# Mutations at a nanobody interface with dihydroneopterin aldolase

The target is 7,8-dihydroneopterin aldolase from Bacteroidota: MARIILEDMEFYAHHGCFLEERLVGARFIVNIAFDYNSTIAQTSDLLDDAVNYQQLYKIVKSELHKPNNLIEAVAQRIQIKILQEFPEIRYLKVRLAKLNPPVGGKVKSVAVELEKSLEIRKFE

The starting binder is a nanobody: QVQLQESGGGLVQAGGSLRLSCAASGRESHIFLQGWYRQAPGKERELVATITTLGSENYADSVRGRFTIARDNAKNTVYLQMNSLNPEDTAVYYCNAIADDPNSTKWSAYWGQGTQVTVSS

Structure prediction before any mutation:
Amino acid sequence: MARIILEDMEFYAHHGCFLEERLVGARFIVNIAFDYNSTIAQTSDLLDDAVNYQQLYKIVKSELHKPNNLIEAVAQRIQIKILQEFPEIRYLKVRLAKLNPPVGGKVKSVAVELEKSLEIRKFE
Amino acid sequence: QVQLQESGGGLVQAGGSLRLSCAASGRESHIFLQGWYRQAPGKERELVATITTLGSENYADSVRGRFTIARDNAKNTVYLQMNSLNPEDTAVYYCNAIADDPNSTKWSAYWGQGTQVTVSS
Repeated sequence: MARIILEDMEFYAHHGCFLEERLVGARFIVNIAFDYNSTIAQTSDLLDDAVNYQQLYKIVKSELHKPNNLIEAVAQRIQIKILQEFPEIRYLKVRLAKLNPPVGGKVKSVAVELEKSLEIRKFE
Repeated sequence: QVQLQESGGGLVQAGGSLRLSCAASGRESHIFLQGWYRQAPGKERELVATITTLGSENYADSVRGRFTIARDNAKNTVYLQMNSLNPEDTAVYYCNAIADDPNSTKWSAYWGQGTQVTVSS
């Protein structure tokens, strides 16, 4: 069993707030950690096909660019989409941080962290 | 928890159709992903189709265009419409559901007992 980590994926969102001249983006940092069950074992070739780090990055990018007010909802969509696309994953953590949030004071970031393990019940 | 009950399997001639259904009971569950897998004798279990509660569908290449997955949100029931069946579709079909427990760090995967589909030539 291996835990794989995609660290500090950086994104910008430029929507919603800019009606005039200056663009002020919001920076987002995403971290993903996952384990997968290598007892789908005759799948060592399928592992190379089934876990595609580029595809994971594309899922995150796509979900971050969809209009949504709540970072919790974005993180949930990321988790659900990853599990649907890579059903061999047994553990998945997604941390989504918005840097310099507009909260009325100096705050480095606000983040949501969703962490789940797949428990297989009875007959699989 | 969640209990899954499959129905709709049986014997059908090649070219025919069957509709499988899977009812989920256990109202305390937050099911977010449901689907069908199948296992032919001597083969590994393989994915057939999945659907999320938001309506995102995924299909194995071998069934794309012939099978359709659908969900009744009110009943937590998922259906698999199987058209243009051929003998290679013969297998035990298993219903699967993934549920979230918001008060824990776990998703739970549930499986049905399976329903036999046999396609004669």

The site spans a target helix carrying Ile80, Leu83 and Gln84 and a neighboring strand from Glu115 to Glu119, followed by Ile120 and Arg121. The binder's CDR1 and CDR2 loops meet the helix, while CDR3 pairs with the strand. Numbering is sequential along each chain and follows no antibody scheme.

All structures and effects are computed, and none has been confirmed by experiment. Each candidate is built on and compared with the baseline, the best design up to that point.

## Contacts along the helix and strand

The first candidate has phenylalanine in place of Leu33, tyrosine in place of Thr50 and arginine in place of Ser56. All the original residues contact target Gln84, and Leu33 also touches target Leu83. These mutations likely make a much looser binder. No reliable pose emerges, possibly because the larger side chains crowd the helix.

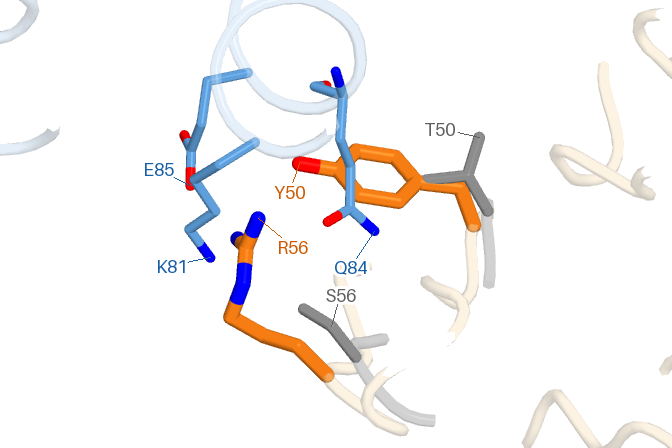
Binder Arg56 and Tyr50, overlaid on the earlier pose near target Lys81, Gln84 and Glu85, with old side chains gray, new ones orange and target residues blue. Each close-up shows one of several predicted models, with close polar atoms joined by dashes; only those that persist from model to model count as bonds in the text.

Asparagine in place of both Thr50 and Ile51, which respectively hydrogen-bond to and graze target Gln84, comes with tyrosine in place of Ala109, which lies against target Leu118 and Ile120. This candidate underperforms the baseline in predicted binding. Asn50 and Tyr109 add hydrogen bonds, but Tyr109 loses a backbone bond to target Arg121, and binder Leu33 and Ile98 lose hydrophobic contacts. Those losses may outweigh the gains.

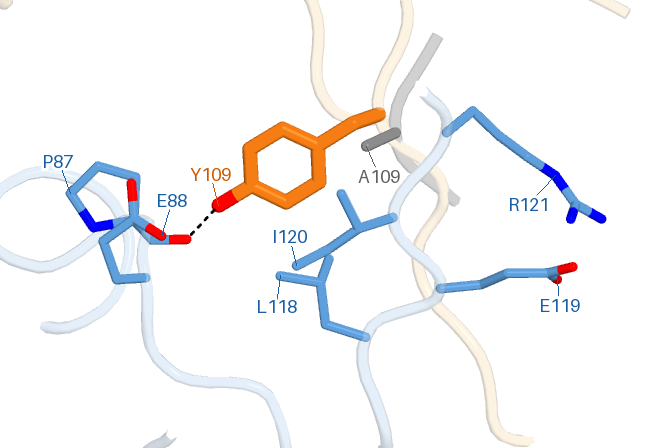
Tyrosine in place of binder Ala109, with target Pro87 and Leu118 through Arg121.

Glycine in place of Leu33, serine in place of Asp100 and histidine in place of Lys106 alter a helix contact and the salt bridges to target Lys116 and Glu119, respectively. The computed effect is strongly unfavorable. The binder cannot be placed with confidence, plausibly because packing and charge pairing are removed together.

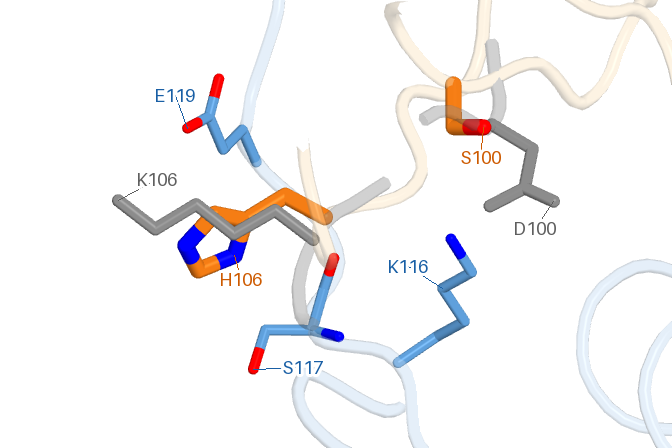
Binder His106 and Ser100, with target Lys116, Ser117 and Glu119.

The next candidate carries arginine in place of Thr52, proline in place of Asn58 and arginine in place of Lys106, whose partners are target Ile80, Gln84 and Glu119, respectively. Predicted binding shifts sharply downward, and the pose is uncertain. Arginine may fit poorly against the nonpolar isoleucine, and proline may distort the binder's backbone.

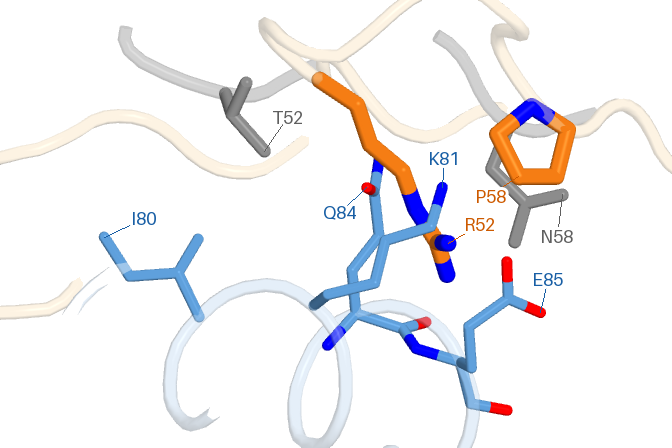
Binder Arg52 and Pro58, overlaid on the earlier pose beside target Ile80, Lys81, Gln84 and Glu85.

## CDR3 near target Lys116

Asparagine in place of Asp100 is combined with arginine in place of Pro102 and serine in place of Thr105. Asp100 pairs with target Lys116, Pro102 brushes it, and Thr105 bonds backbone to backbone with target Ser117. Modelled binding worsens greatly, with no dependable pose. Removing a negative charge and adding a positive one near the lysine may be responsible.

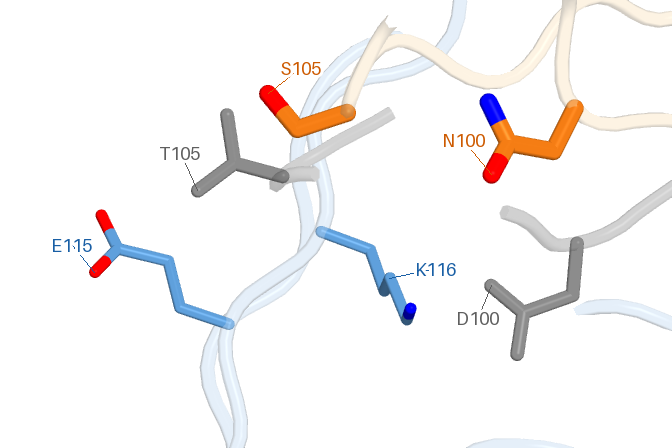
Binder Ser105 and Asn100, with target Glu115 and Lys116.

Another candidate has valine in place of Ile98, tyrosine in place of Asp100 and threonine in place of Ser108. The original residues touch, in order, target Leu83 and Leu118, Lys116, and Arg121. The predicted interaction loses much of its strength, and the pose is again unresolved. Losing Asp100 is common to several such results, suggesting that its salt bridge matters.

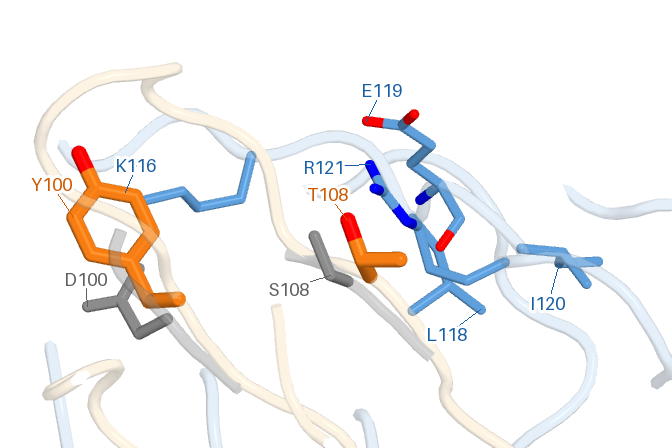
Binder Tyr100 and Thr108, overlaid on the earlier pose near target Lys116 and Leu118 through Arg121.

## The helix face and the adjoining groove

Tyrosine in place of Leu54, which has no steady contact, joins aspartate in place of Ser56, which bonds to target Gln84, and phenylalanine in place of Trp107, which packs between helix and strand. The set likely makes a tighter binder and becomes the baseline.

The pose shifts. Tyr54 hydrogen-bonds to target Gln76 and packs against target Arg77 and Ile80. Asp56 forms a salt bridge with target Lys66, though it sits near the like-charged target Glu63. Phe107 touches fewer residues than tryptophan but preserves the backbone pairing. Wider coverage of the helix is a plausible explanation, although no mutation is isolated.

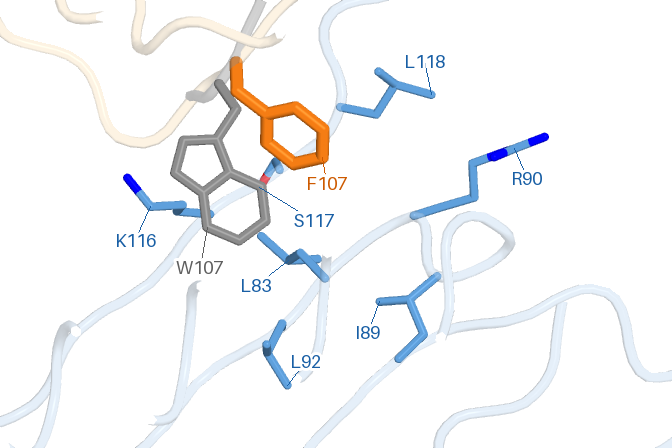
Phenylalanine in place of binder Trp107, among target Leu83, Leu92, Lys116 and Leu118.

In CDR1, arginine in place of His30 accompanies valine in place of Phe32 and isoleucine in place of Leu33. His30 has no stable partner, Phe32 touches target Ile80, Leu83 and Lys116, and Leu33 now touches only target Gln84. The candidate outperforms the baseline in predicted binding and replaces it.

Arg30 also lacks a steady contact and Val32 keeps only target Ile80, but Ile33 covers target Ile80, Leu83 and Gln84. Binder Ile98 and Ser104 recover contacts with target Leu118 and Lys116 that lapsed in the previous step, so the loops may seat better together.

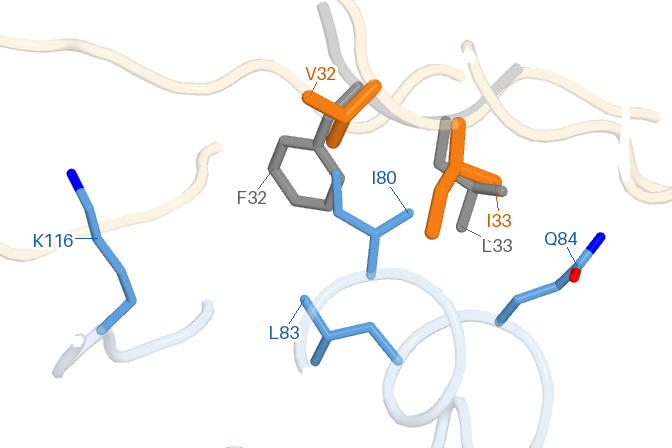
Binder Ile33 and Val32, with target Ile80, Leu83, Gln84 and Lys116.

Lysine in place of Asn58 is tested with serine in place of Thr105 and aspartate in place of Ser108. The original residues respectively pack on target Gln84, pair with target Ser117 and skim target Leu118 and Glu119. The computed effect is essentially null, so the baseline stands. Lys58 bonds to the backbone of target Gln84 and Glu85, and Asp108 pairs with target Arg121. Competition from water may limit the value of these bonds.

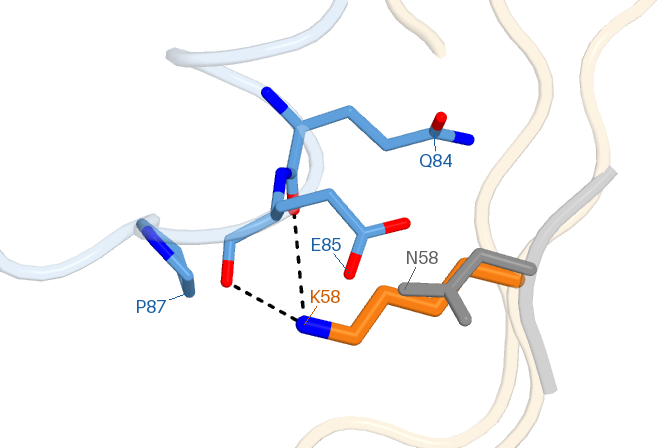
Lysine in place of binder Asn58, near target Gln84, Glu85 and Pro87.

Phenylalanine in place of Thr52 and threonine in place of Asp56 alter contacts with target Ile80 and Gln84, while asparagine in place of Phe107 alters packing on target Gln79, Leu83 and Lys116. Predicted binding shifts far downward, leaving no credible pose. A small polar residue at 107 probably fills the groove poorly, though the other mutations may contribute.

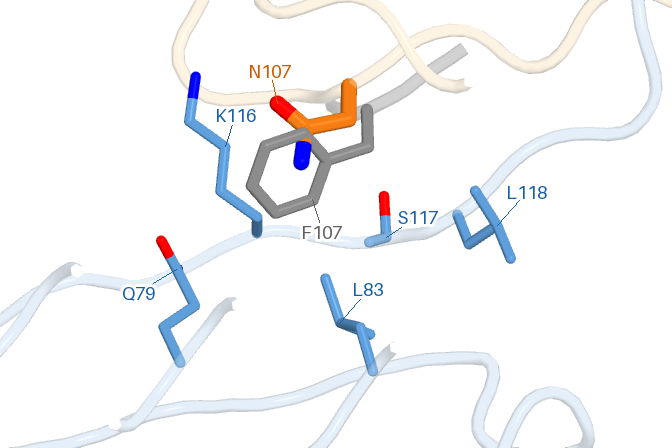
Binder Asn107, overlaid on the earlier pose among target Gln79, Leu83 and Lys116 through Leu118.

## The strand edge and the flanks of the site

Serine in place of Thr105, threonine in place of Lys106 and valine in place of Ala109 affect backbone bonds to target Ser117, Glu119 and Arg121, and Lys106's salt bridge with target Glu119. Modelled binding holds, and the baseline is retained. The salt bridge disappears, but the backbone bonds persist and Val109 packs against target Leu118 through Ile120, suggesting tolerance of modest side chains here.

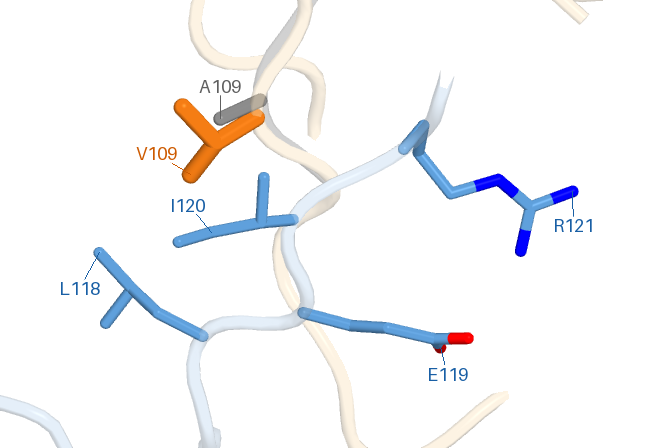
Valine in place of binder Ala109, against target Leu118 through Arg121.

The next candidate has phenylalanine in place of Tyr54, glycine in place of Ala109 and phenylalanine in place of Tyr110. Tyr54 bonds to target Gln76, Ala109 pairs with the target backbone, and Tyr110 rests on target Arg121. The predicted interaction roughly keeps its strength, and the baseline is unchanged. These contacts all lapse, so they appear dispensable, while Phe54 still packs on target Arg77 and Ile80.

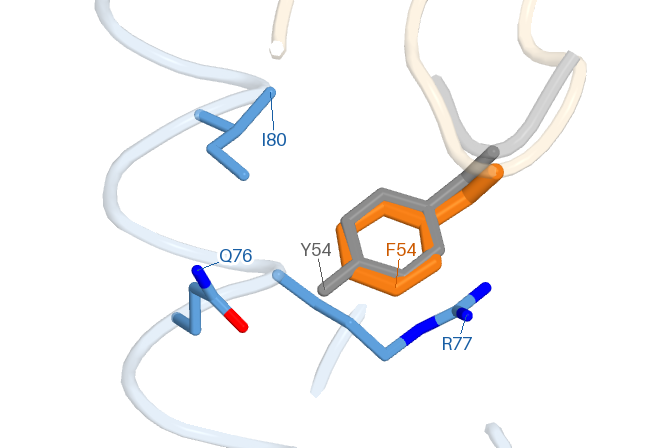
Phenylalanine in place of binder Tyr54, beside target Gln76, Arg77 and Ile80.

Serine in place of Tyr54, histidine in place of Asp56 and glycine in place of Phe107 change the residues facing target Ile80, Gln84 and Leu83, respectively. They likely make a far looser binder. No trustworthy pose results, consistent with the loss of aromatic packing on both sides of the site.

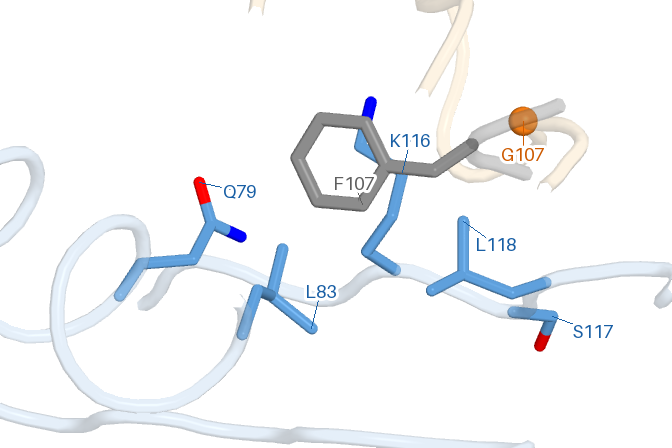
Glycine in place of binder Phe107, with target Gln79, Leu83 and Lys116 through Leu118.

Serine in place of Thr105, threonine in place of Lys106 and aspartate in place of Ser108 recur together, at positions along target Ser117 through Glu119. The candidate about matches the baseline in predicted binding and is not carried forward. The salt bridge to target Glu119 gives way to one between Asp108 and target Arg121, and neither seems decisive.

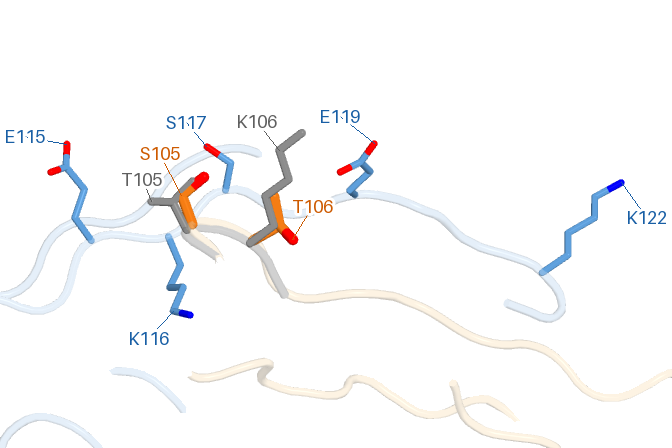
Binder Thr106 and Ser105, with target Lys116, Ser117 and Glu119.

Phenylalanine in place of Val32, tryptophan in place of Asp56 and glutamate in place of Tyr110 modify contacts with target Ile80, Gln84 and Arg121, respectively. The computed effect is markedly unfavorable. Trp56 packs on target Glu63, Arg77 and Lys81, and Glu110 pairs with target Arg121. However, binder Ile33, Ile98 and Lys106 all lose interactions, suggesting that the added bulk unsettles the fit.

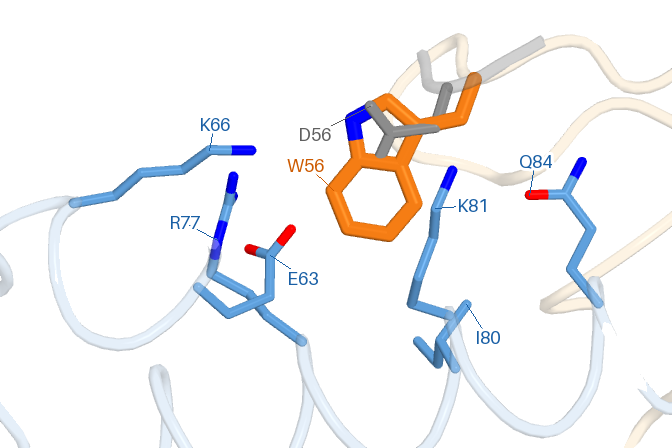
Tryptophan in place of binder Asp56, among target Glu63, Lys66, Arg77, Lys81 and Gln84.

Methionine in place of Asp56 comes with arginine in place of both Lys106 and Ala109. The original residues engage target Gln84, Glu119 and the strand backbone, respectively. Predicted binding shifts steeply downward. Those bonds survive, and Met56 and Arg109 reach target Lys81 and Pro87. Arg106, however, approaches target Arg121, and the extra positive charge may be poorly accommodated.

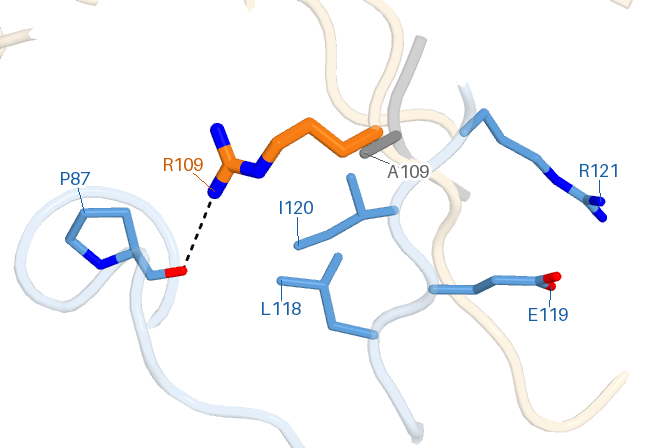
Arginine in place of binder Ala109, near target Pro87 and Leu118 through Arg121.

## What the target favors

The best design carries Arg30, Val32, Ile33, Tyr54, Asp56 and Phe107. It is predicted to bind far better than the start, with moderate confidence in the interface.

Its sequence is: QVQLQESGGGLVQAGGSLRLSCAASGRESRIVIQGWYRQAPGKERELVATITTYGDENYADSVRGRFTIARDNAKNTVYLQMNSLNPEDTAVYYCNAIADDPNSTKFSAYWGQGTQVTVSS

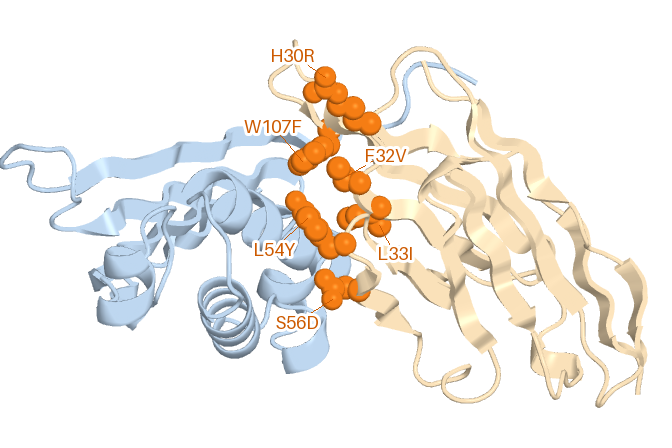
The final complex, with the target pale blue, the binder pale orange and the side chains that differ from the start as orange spheres.

Because mutations come in groups, preferences at single positions remain inferences. The predictions favor compact hydrophobic residues at binder positions 32 and 33 against target Ile80 and Leu83, an aromatic ring at 54 over target Arg77 and Ile80, and small polar residues at 50 and 52 near target Gln84. They also favor an aromatic residue at 107 in the groove, aspartate at 100 opposite target Lys116, and CDR3 backbone pairing with target Ser117 and Glu119.

Binder positions 105, 106 and 108 accept some small polar replacements, and added polar bonds at the rim bring no evident predicted gain. The predictions disfavor bulky side chains at 52, 56 and 109, small ones at 107, and extra positive charge near target Lys116 and Arg121.